Editing a minibinder against the endoribonuclease YbeY

The target was YbeY from Pseudomonadota, with the sequence: MALNSLSLSLQFGKFPDAALHRAALPRHSVARWIRHALQSDAEITVRIVGAEEGQALNRDYRAKDYATNVLTFDYTQAPYVTADLVLCAPVVAKEAQDNQKTLQAHYAHLLVHGTLHAQGYDHETGEEDAEEMEALEIEILAGLGFDNPYR

The starting design was a 70-residue minibinder: QEYLSPEDLERLLRIMERLMGVYRKHRGGGNREKPRALLRYFLERQLARHGIELSESEIEAFIQAIMAAA

A model of the two together, with the target as the first chain:
């Protein structure tokens, strides 16, 4: 059986704590986390941004004047998924601290979440869809060795 | 100035198609400024991904081509 291929570009913006976030996001780990969430071959760009860049994107894309943890921009769907995932480092760090998670565990969850979203899974269309997506996230993360992120 | 390789040109054409899709989804009303800013942001991310360097004038021409084709 052939495994799905992943072409990953991991990019970091300039912000005060970038080195901390780079340490939580080794390229091999990010690729492994995304690949466990893929059901097809994919080309994924991941960009980690600071508060200023994240707030500007959320304002321009969602018409909201605040930063959010992850934005997903999907270009193509199966059989070859292409998407950009943009994660706001200070938001991710605050959520990890508030929920007593390691930074790496929270990043793994958000990257799995964003990868599922890029493939057409949607947690905003109803409670049943949200429960199905969360169950899949829990299963994928457990296979990667991470605790259930919803507890 | 300098010619792009055939590989880089082919990648730019695929980037153009992808960004036309995003632009069509997000253009609305009479104001085009926000969708244009998003186009530029994601163009720069895709160019960085593939190691393609464009001048400012080339970037502007590419954005105009996307907007005109959509």
């Amino acid at each position: 059986m052939a495994l799905n291929s992943l072409s990953l570009s991991l990019q970091f913006g300039k912000f005060p704590d970038a080195a901390l976030h780079r340490a939580a996001l080794p390229r091999h780990s990010v690729a492994r986390w995304i690949r466990h969430a893929l059901q097809s071959d994919a080309e994924i760009t991941v960009r980690i941004v600071g508060a200023e860049e994240g707030q500007a994107l959320n304002r321009d894309y969602r018409a909201k004047d605040y930063a959010t943890n992850v934005l997903t921009f999907d270009y193509t769907q199966a059989p070859y998924v292409t998407a950009d995932l943009v994660l706001c480092a200070p938001v991710v760090a605050k959520e990890a601290q508030d929920n007593q998670k390691t930074l790496q565990a929270h990043y793994a969850h958000l990257l799995v979440h964003g990868t599922l979203h890029a493939q057409g899974y949607d947690h905003e269309t109803g409670e049943e869809d949200a429960e199905e997506m969360e169950a899949l996230e829990i299963e994928i993360l457990a296979g990667l060795g991470f605790d259930n992120p919803y507890r | 100035q300098e010619y792009l390789s055939p590989e880089d040109l082919e990648r730019l054409l695929r980037i153009m198609e992808r960004l036309m899709g995003v632009y069509r989804k997000h253009r609305g009303g009479g104001n085009r400024e926000k969708p244009r800013a998003l186009l530029r942001y994601f163009l720069e991310r895709q160019l960085a991904r593939h190691g393609i360097e464009l001048s400012e004038s080339e970037i502007e021409a590419f954005i105009q081509a996307i907007m005109a084709a959509a």

The site lay largely on the target's strands, which supplied Ser7 to Ser9, Gln11, Glu43 to Thr45, Arg47, Val49, Phe73 to Tyr75, Thr82, Asp84 and Val86. Helical Glu53 and Leu57 and the loop residue Tyr61 completed it. All structures, and all gains, losses and ties in binding, were computed rather than measured. The starting design could not be placed on the target with confidence. Each variant was made from the best design so far and compared with it, and every edit refers to the binder.

Introducing L38M and R49W gave looser predicted binding. Both edits lay in the binder's second helix, one making a hydrophobic side chain more flexible and the other trading a positive charge for a large ring. Neither design docked reliably, so contacts could not explain the loss.

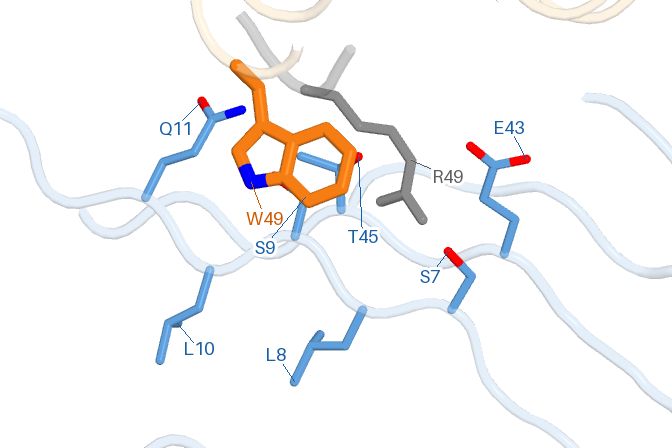
R49W near the target's Ser7, Ser9, Glu43 and Thr45, with the old side chain gray, the new one orange and target residues blue. Throughout, dashed lines are the polar contacts of just the one model drawn; the description keeps to bonds found in a majority of the models.

The variant with K34E and R49Q lost predicted affinity. It reversed one positive charge on the second helix and removed another, but its position on the target remained uncertain, as did the reason for the loss.

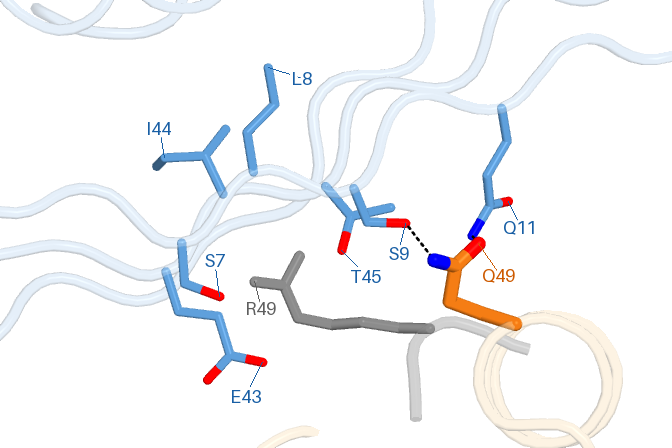
R49Q with the target's Ser7, Ser9, Glu43 and Thr45.

Carrying R45Q and R49Y, the binder was impaired in predicted binding. Two arginines of the second helix became neutral, again without a dependable pose to interpret. The starting design remained the best so far.

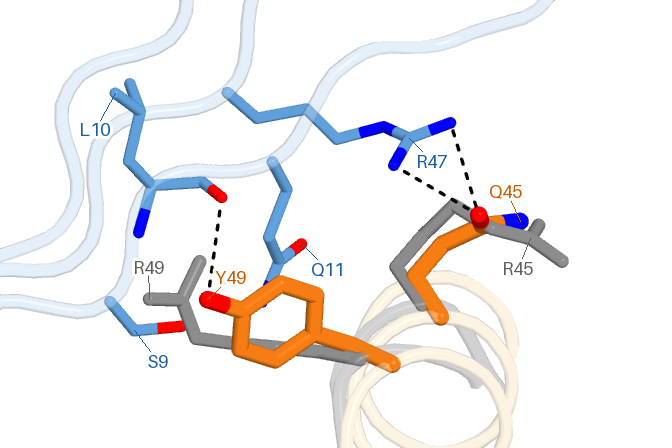
R49Y and R45Q near the target's Ser9, Gln11 and Arg47, with the old binder laid onto the new pose.

V22M and R45V left the design a far stronger binder in the prediction. A confident pose now emerged. Met22, in the binder's first helix, rested against the target's Tyr75. Val45, in the second, lay against the target's Thr45 and made a backbone hydrogen bond to Gln11. A compact hydrophobic side chain may have suited this strand surface better than a long cation, particularly with the target's Arg47 nearby, although the two edits were not separated. Both were carried forward.

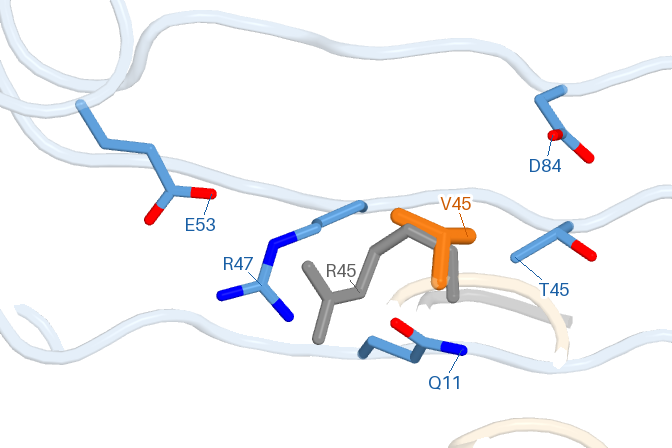
R45V with the target's Gln11, Thr45 and Arg47.

With Y41D, Q46W and R49V introduced, predicted binding became much looser. All three altered contacts made by the second helix. Tyr41 had touched the target's Leu57 and hydrogen-bonded to Glu53, while Gln46 had hydrogen-bonded to Asp84. Arg49 had formed a salt bridge with the target's Glu43 and hydrogen bonds to Ser7, Thr45 and the backbone of Ser7 and Ile44. Valine could not reproduce that network, and aspartate would bring a like charge toward Glu53. The pose became unreliable, and no single edit could be blamed.

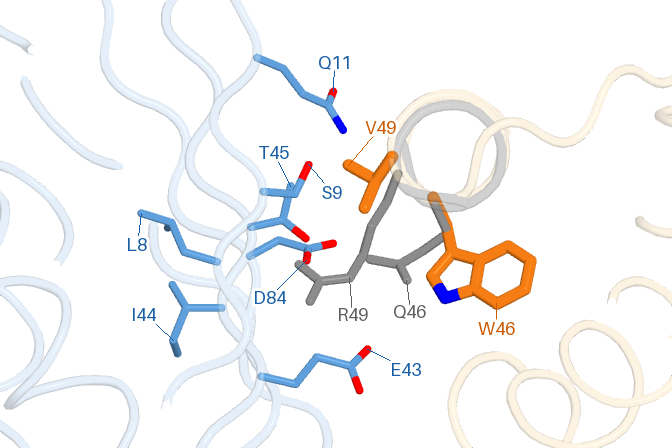
R49V and Q46W near the target's Glu43, Thr45 and Asp84, with the variant laid onto the earlier design's pose.

The M22F and Y41H variant lost a great deal of predicted affinity. The binder's Phe22 kept the contact with the target's Tyr75 and added Phe73. Its His41 still touched the target's Glu53 and Leu57 but lacked tyrosine's hydrogen bond. The smaller, more polar ring may have covered Leu57 poorly, or rigid phenylalanine may have fitted less well than methionine. The contacts alone did not account for so large a drop.

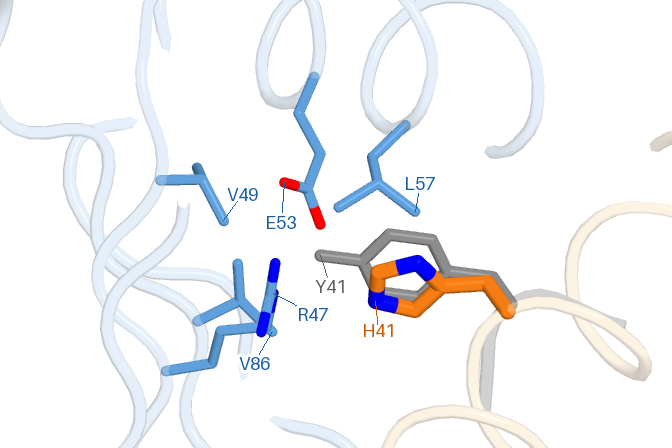
Y41H with the target's Glu53 and Leu57.

Carrying H26Y and Y41F, the binder was essentially unchanged in predicted binding. Tyr26, in the first helix, leaned on the target's Tyr61 as histidine had. Phe41 gave up the hydrogen bond to the target's Glu53, kept Leu57, and gained Arg47, Val49 and Val86. The binder's Met22 also reached the target's Phe73. Broader nonpolar contact plausibly offset the missing hydrogen bond, but the edits were not adopted.

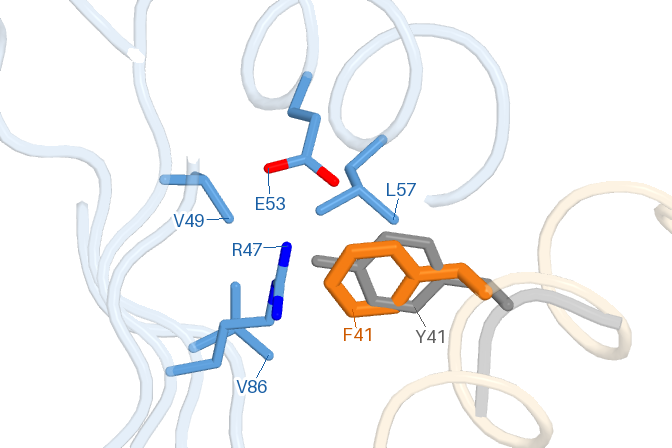
Y41F with the target's Arg47, Val49, Glu53, Leu57 and Val86.

A37G, L38F and V45W left the design a much weaker binder by computation. In the second helix, Ala37 had grazed the target's Asp60, Leu38 had lain against Asp60 and Tyr61, and Val45 had sat on Thr45. The variant had no trustworthy pose. Glycine tends to destabilize a helix, and either new ring might have crowded the interface, tryptophan being especially large for a space occupied by valine.

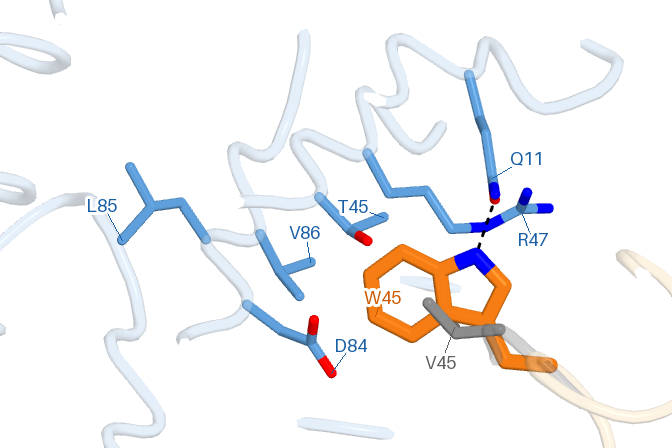
V45W with the target's Gln11, Thr45, Arg47 and Asp84.

Introducing K34Q and A48E gave tighter predicted binding. Both lay in the second helix. Lys34 had made no lasting contact, whereas Gln34 touched the target's Asp60 and formed a hydrogen bond with it, backbone to backbone. Ala48 had only brushed the target's Gln11, whereas the longer Glu48 lay against it and formed a salt bridge with Arg47. Either the closer approach or the new charge pair could have helped, and both edits were kept.

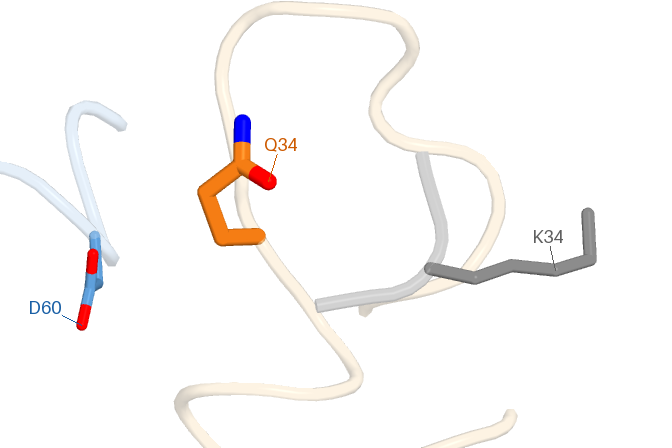
K34Q beside the target's Asp60, with the old binder laid onto the new pose.

The L9Q and F42L variant gained predicted affinity. Position 9, in the first helix, had no persistent contact with the target before or after. In the second helix, Phe42 had touched the target's Leu57, Phe73, Asp84 and Val86, while Leu42 touched Phe73 and Tyr75. The binder's Leu38 also exchanged its contact with the target's Asp60 for one with Phe73. The smaller side chain may have let the helix settle around Phe73, though a contribution from L9Q could not be excluded. This became the best design so far.

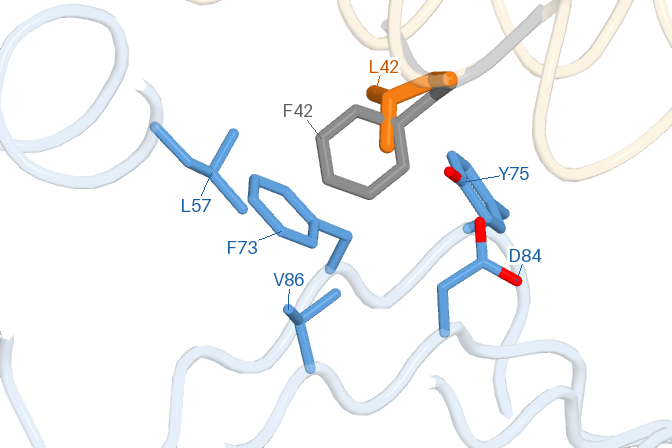
F42L with the target's Leu57, Phe73, Tyr75, Asp84 and Val86.

Carrying H26R and V45A, the binder was severely impaired in predicted binding. Its Arg26 stayed against the target's Tyr61 and added a hydrogen bond to it, and its Tyr41 gained one to the target's Arg47. Ala45 kept the backbone bond to the target's Gln11 but no longer reached Thr45. The new hydrogen bonds did not rescue the variant, perhaps because alanine left a gap over the strand.

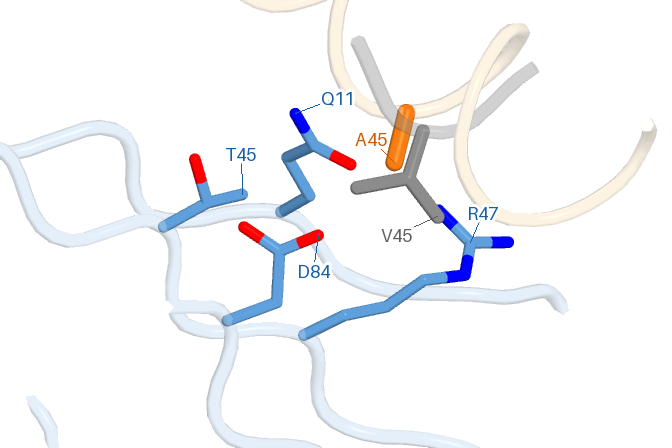
V45A with the target's Gln11, Thr45 and Arg47.

V45D and H50F left the design a far weaker binder in the model, and its placement became uncertain. His50, in the second helix, had made only glancing contact with the target's Glu43. Val45 had covered the target's Thr45, and burying an aspartate there, near the target's Asp84, would probably be costly. That was a plausible cause, though not an isolated one.

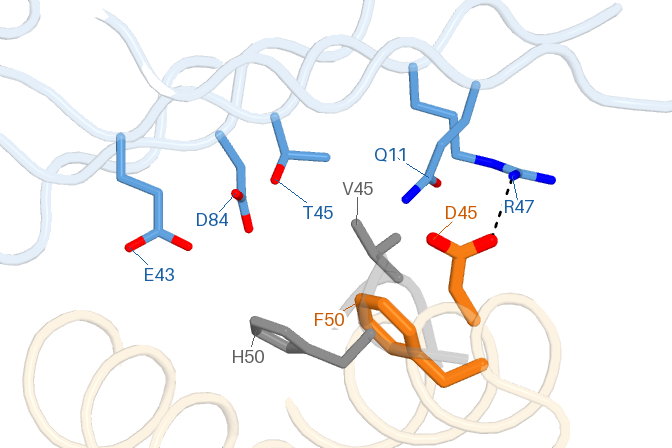
V45D and H50F with the target's Gln11, Glu43, Thr45 and Asp84.

With L19W, Y41E and V45I introduced, predicted binding was much looser. Trp19, in the first helix, touched the target's Tyr75 as leucine had. Ile45 retained valine's contacts and added the target's Arg47. Glu41 still touched the target's Leu57, but it lost Glu53 and placed a negative charge close to Asp60. Repulsion and the loss of the ring offered the clearest explanation, although the two enlarged side chains might also have fitted badly.

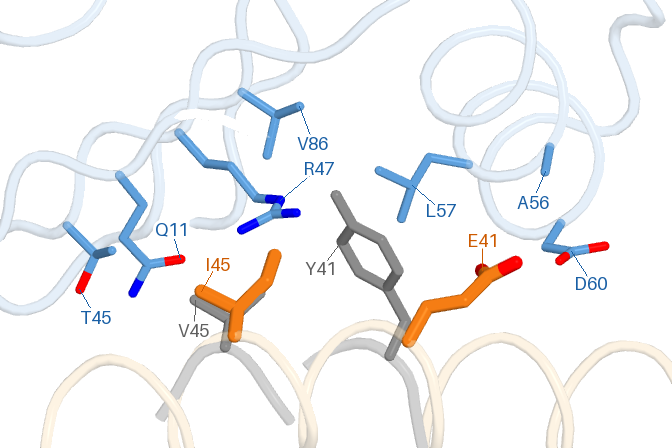
Y41E and V45I with the target's Thr45, Arg47, Leu57 and Asp60.

The R18S and R49I variant lost much of its predicted affinity, and no longer docked convincingly. Arg18, in the binder's first helix, had lain against the target's Tyr75 and Thr82 and formed a salt bridge with Glu43, the same glutamate that Arg49 engaged from the second helix. The edits removed both positive partners of that charge, and isoleucine could not replace arginine's side-chain hydrogen bonds to the strands.

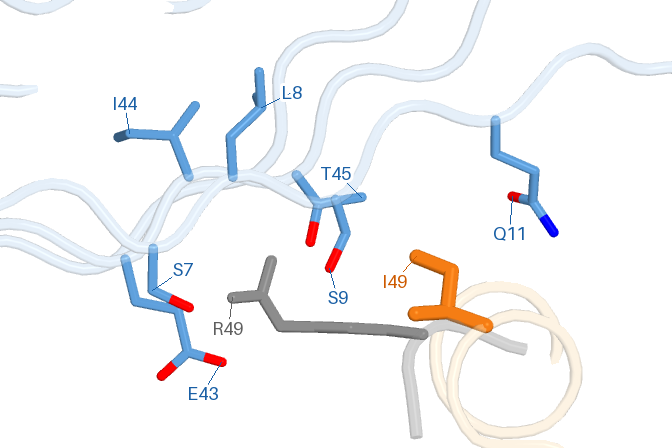
R49I with the target's Ser7, Ser9, Glu43, Ile44 and Thr45.

Carrying L38A and Y41P, the binder was greatly impaired in predicted binding. Ala38 kept the target's Tyr61 but lost Phe73, and Pro41 kept Leu57 but lost Glu53. A new contact between the binder's Ala37 and the target's Asp60 did not compensate. Both edits removed bulk from the interface, and proline, which lacks a backbone amide hydrogen, may also have distorted the second helix.

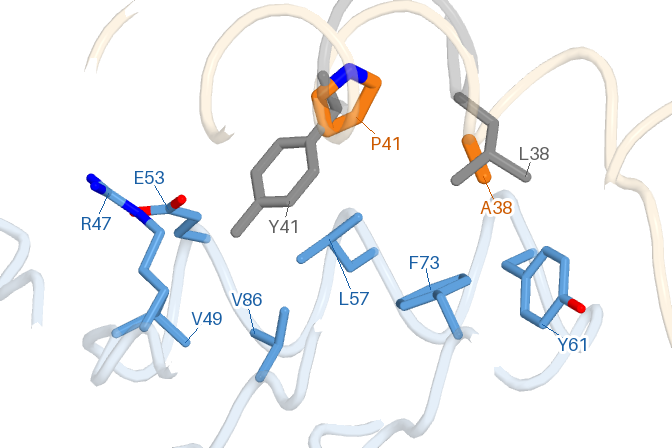
Y41P and L38A with the target's Glu53, Leu57, Tyr61 and Phe73.

K25R and E48P left the design a much weaker binder in the prediction, with no reliable pose. Lys25, in the first helix, had hydrogen-bonded to the backbone of the target's Asp74, something arginine could in principle also do. Proline seemed the more disruptive change, since it removed Glu48's salt bridge with the target's Arg47 and could bend the helix beside the binder's Arg49.

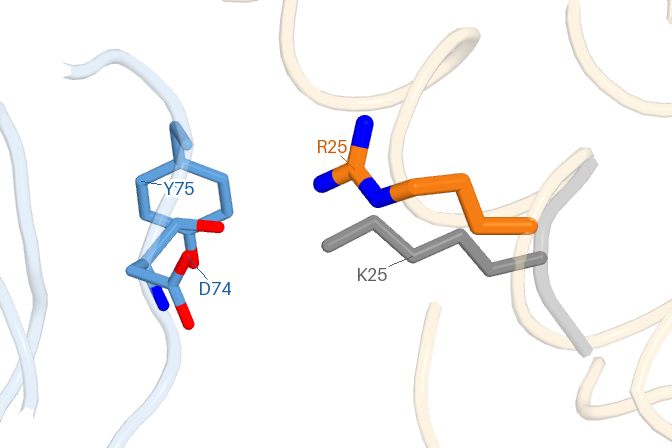
K25R near the target's Asp74 and Tyr75, with the variant laid onto the earlier design's pose.

Introducing H26Y, P35V and Y41F gave tighter predicted binding. The binder's Tyr26 stayed against the target's Tyr61, which Val35 now brushed from the second helix, where proline had made no steady contact. Phe41 lost the hydrogen bond to the target's Glu53 but still touched it and Leu57, and added Arg47, Val49 and Val86. H26Y and Y41F had been neutral together earlier, so the gain may have come from replacing a helical proline or from the edits adopted in between. All three were kept.

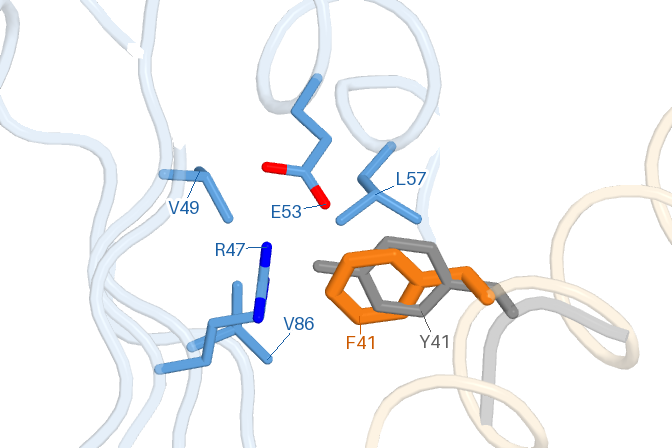
Y41F among the target's Arg47, Val49, Glu53, Leu57 and Val86.

This variant was the best overall, with a confidently modelled interface and far better predicted binding than the start. It carried L9Q, V22M, H26Y, K34Q, P35V, Y41F, F42L, R45V and A48E.

Its sequence was: QEYLSPEDQERLLRIMERLMGMYRKYRGGGNREQVRALLRFLLEVQLERHGIELSESEIEAFIQAIMAAA

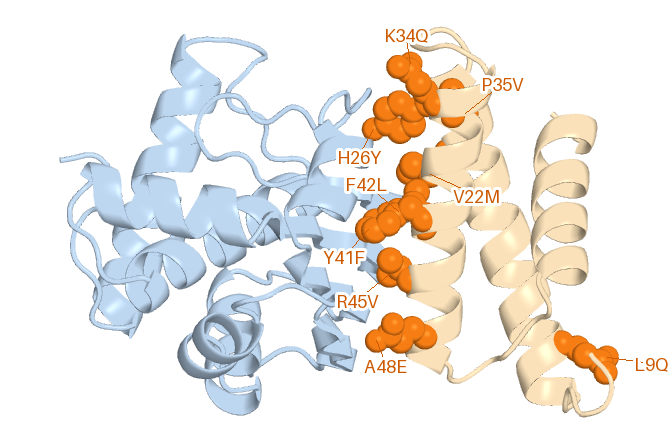
The whole final complex, with the target pale blue, the binder pale orange and side chains that differ from the start shown as orange spheres.

The predictions favored a binder that combined hydrophobic coverage with well-placed charges. The target's aromatic residues were met by the binder's Met22 (on Phe73 and Tyr75), Tyr26 (on Tyr61), Leu38 (on Tyr61 and Phe73) and Leu42 (on Phe73). Binder position 41 suited a large aromatic ring over the target's Val49, Leu57 and Val86, with no need for a hydroxyl, and position 45 suited a compact, branched valine over the target's Thr45. On the polar side, the binder's Arg18 and Arg49 paired with the target's Glu43, and Arg49 also hydrogen-bonded to the strands. The binder's Gln46 hydrogen-bonded to the target's Asp84, and its Glu48 paired with the target's Arg47.

Because edits came in groups, these preferences remained inferences. The predictions argued against replacing Arg49, putting an acid at position 41 or 45, shrinking Leu38, Val45 or the ring at 41, greatly enlarging Val45, and adding proline or glycine to the second helix.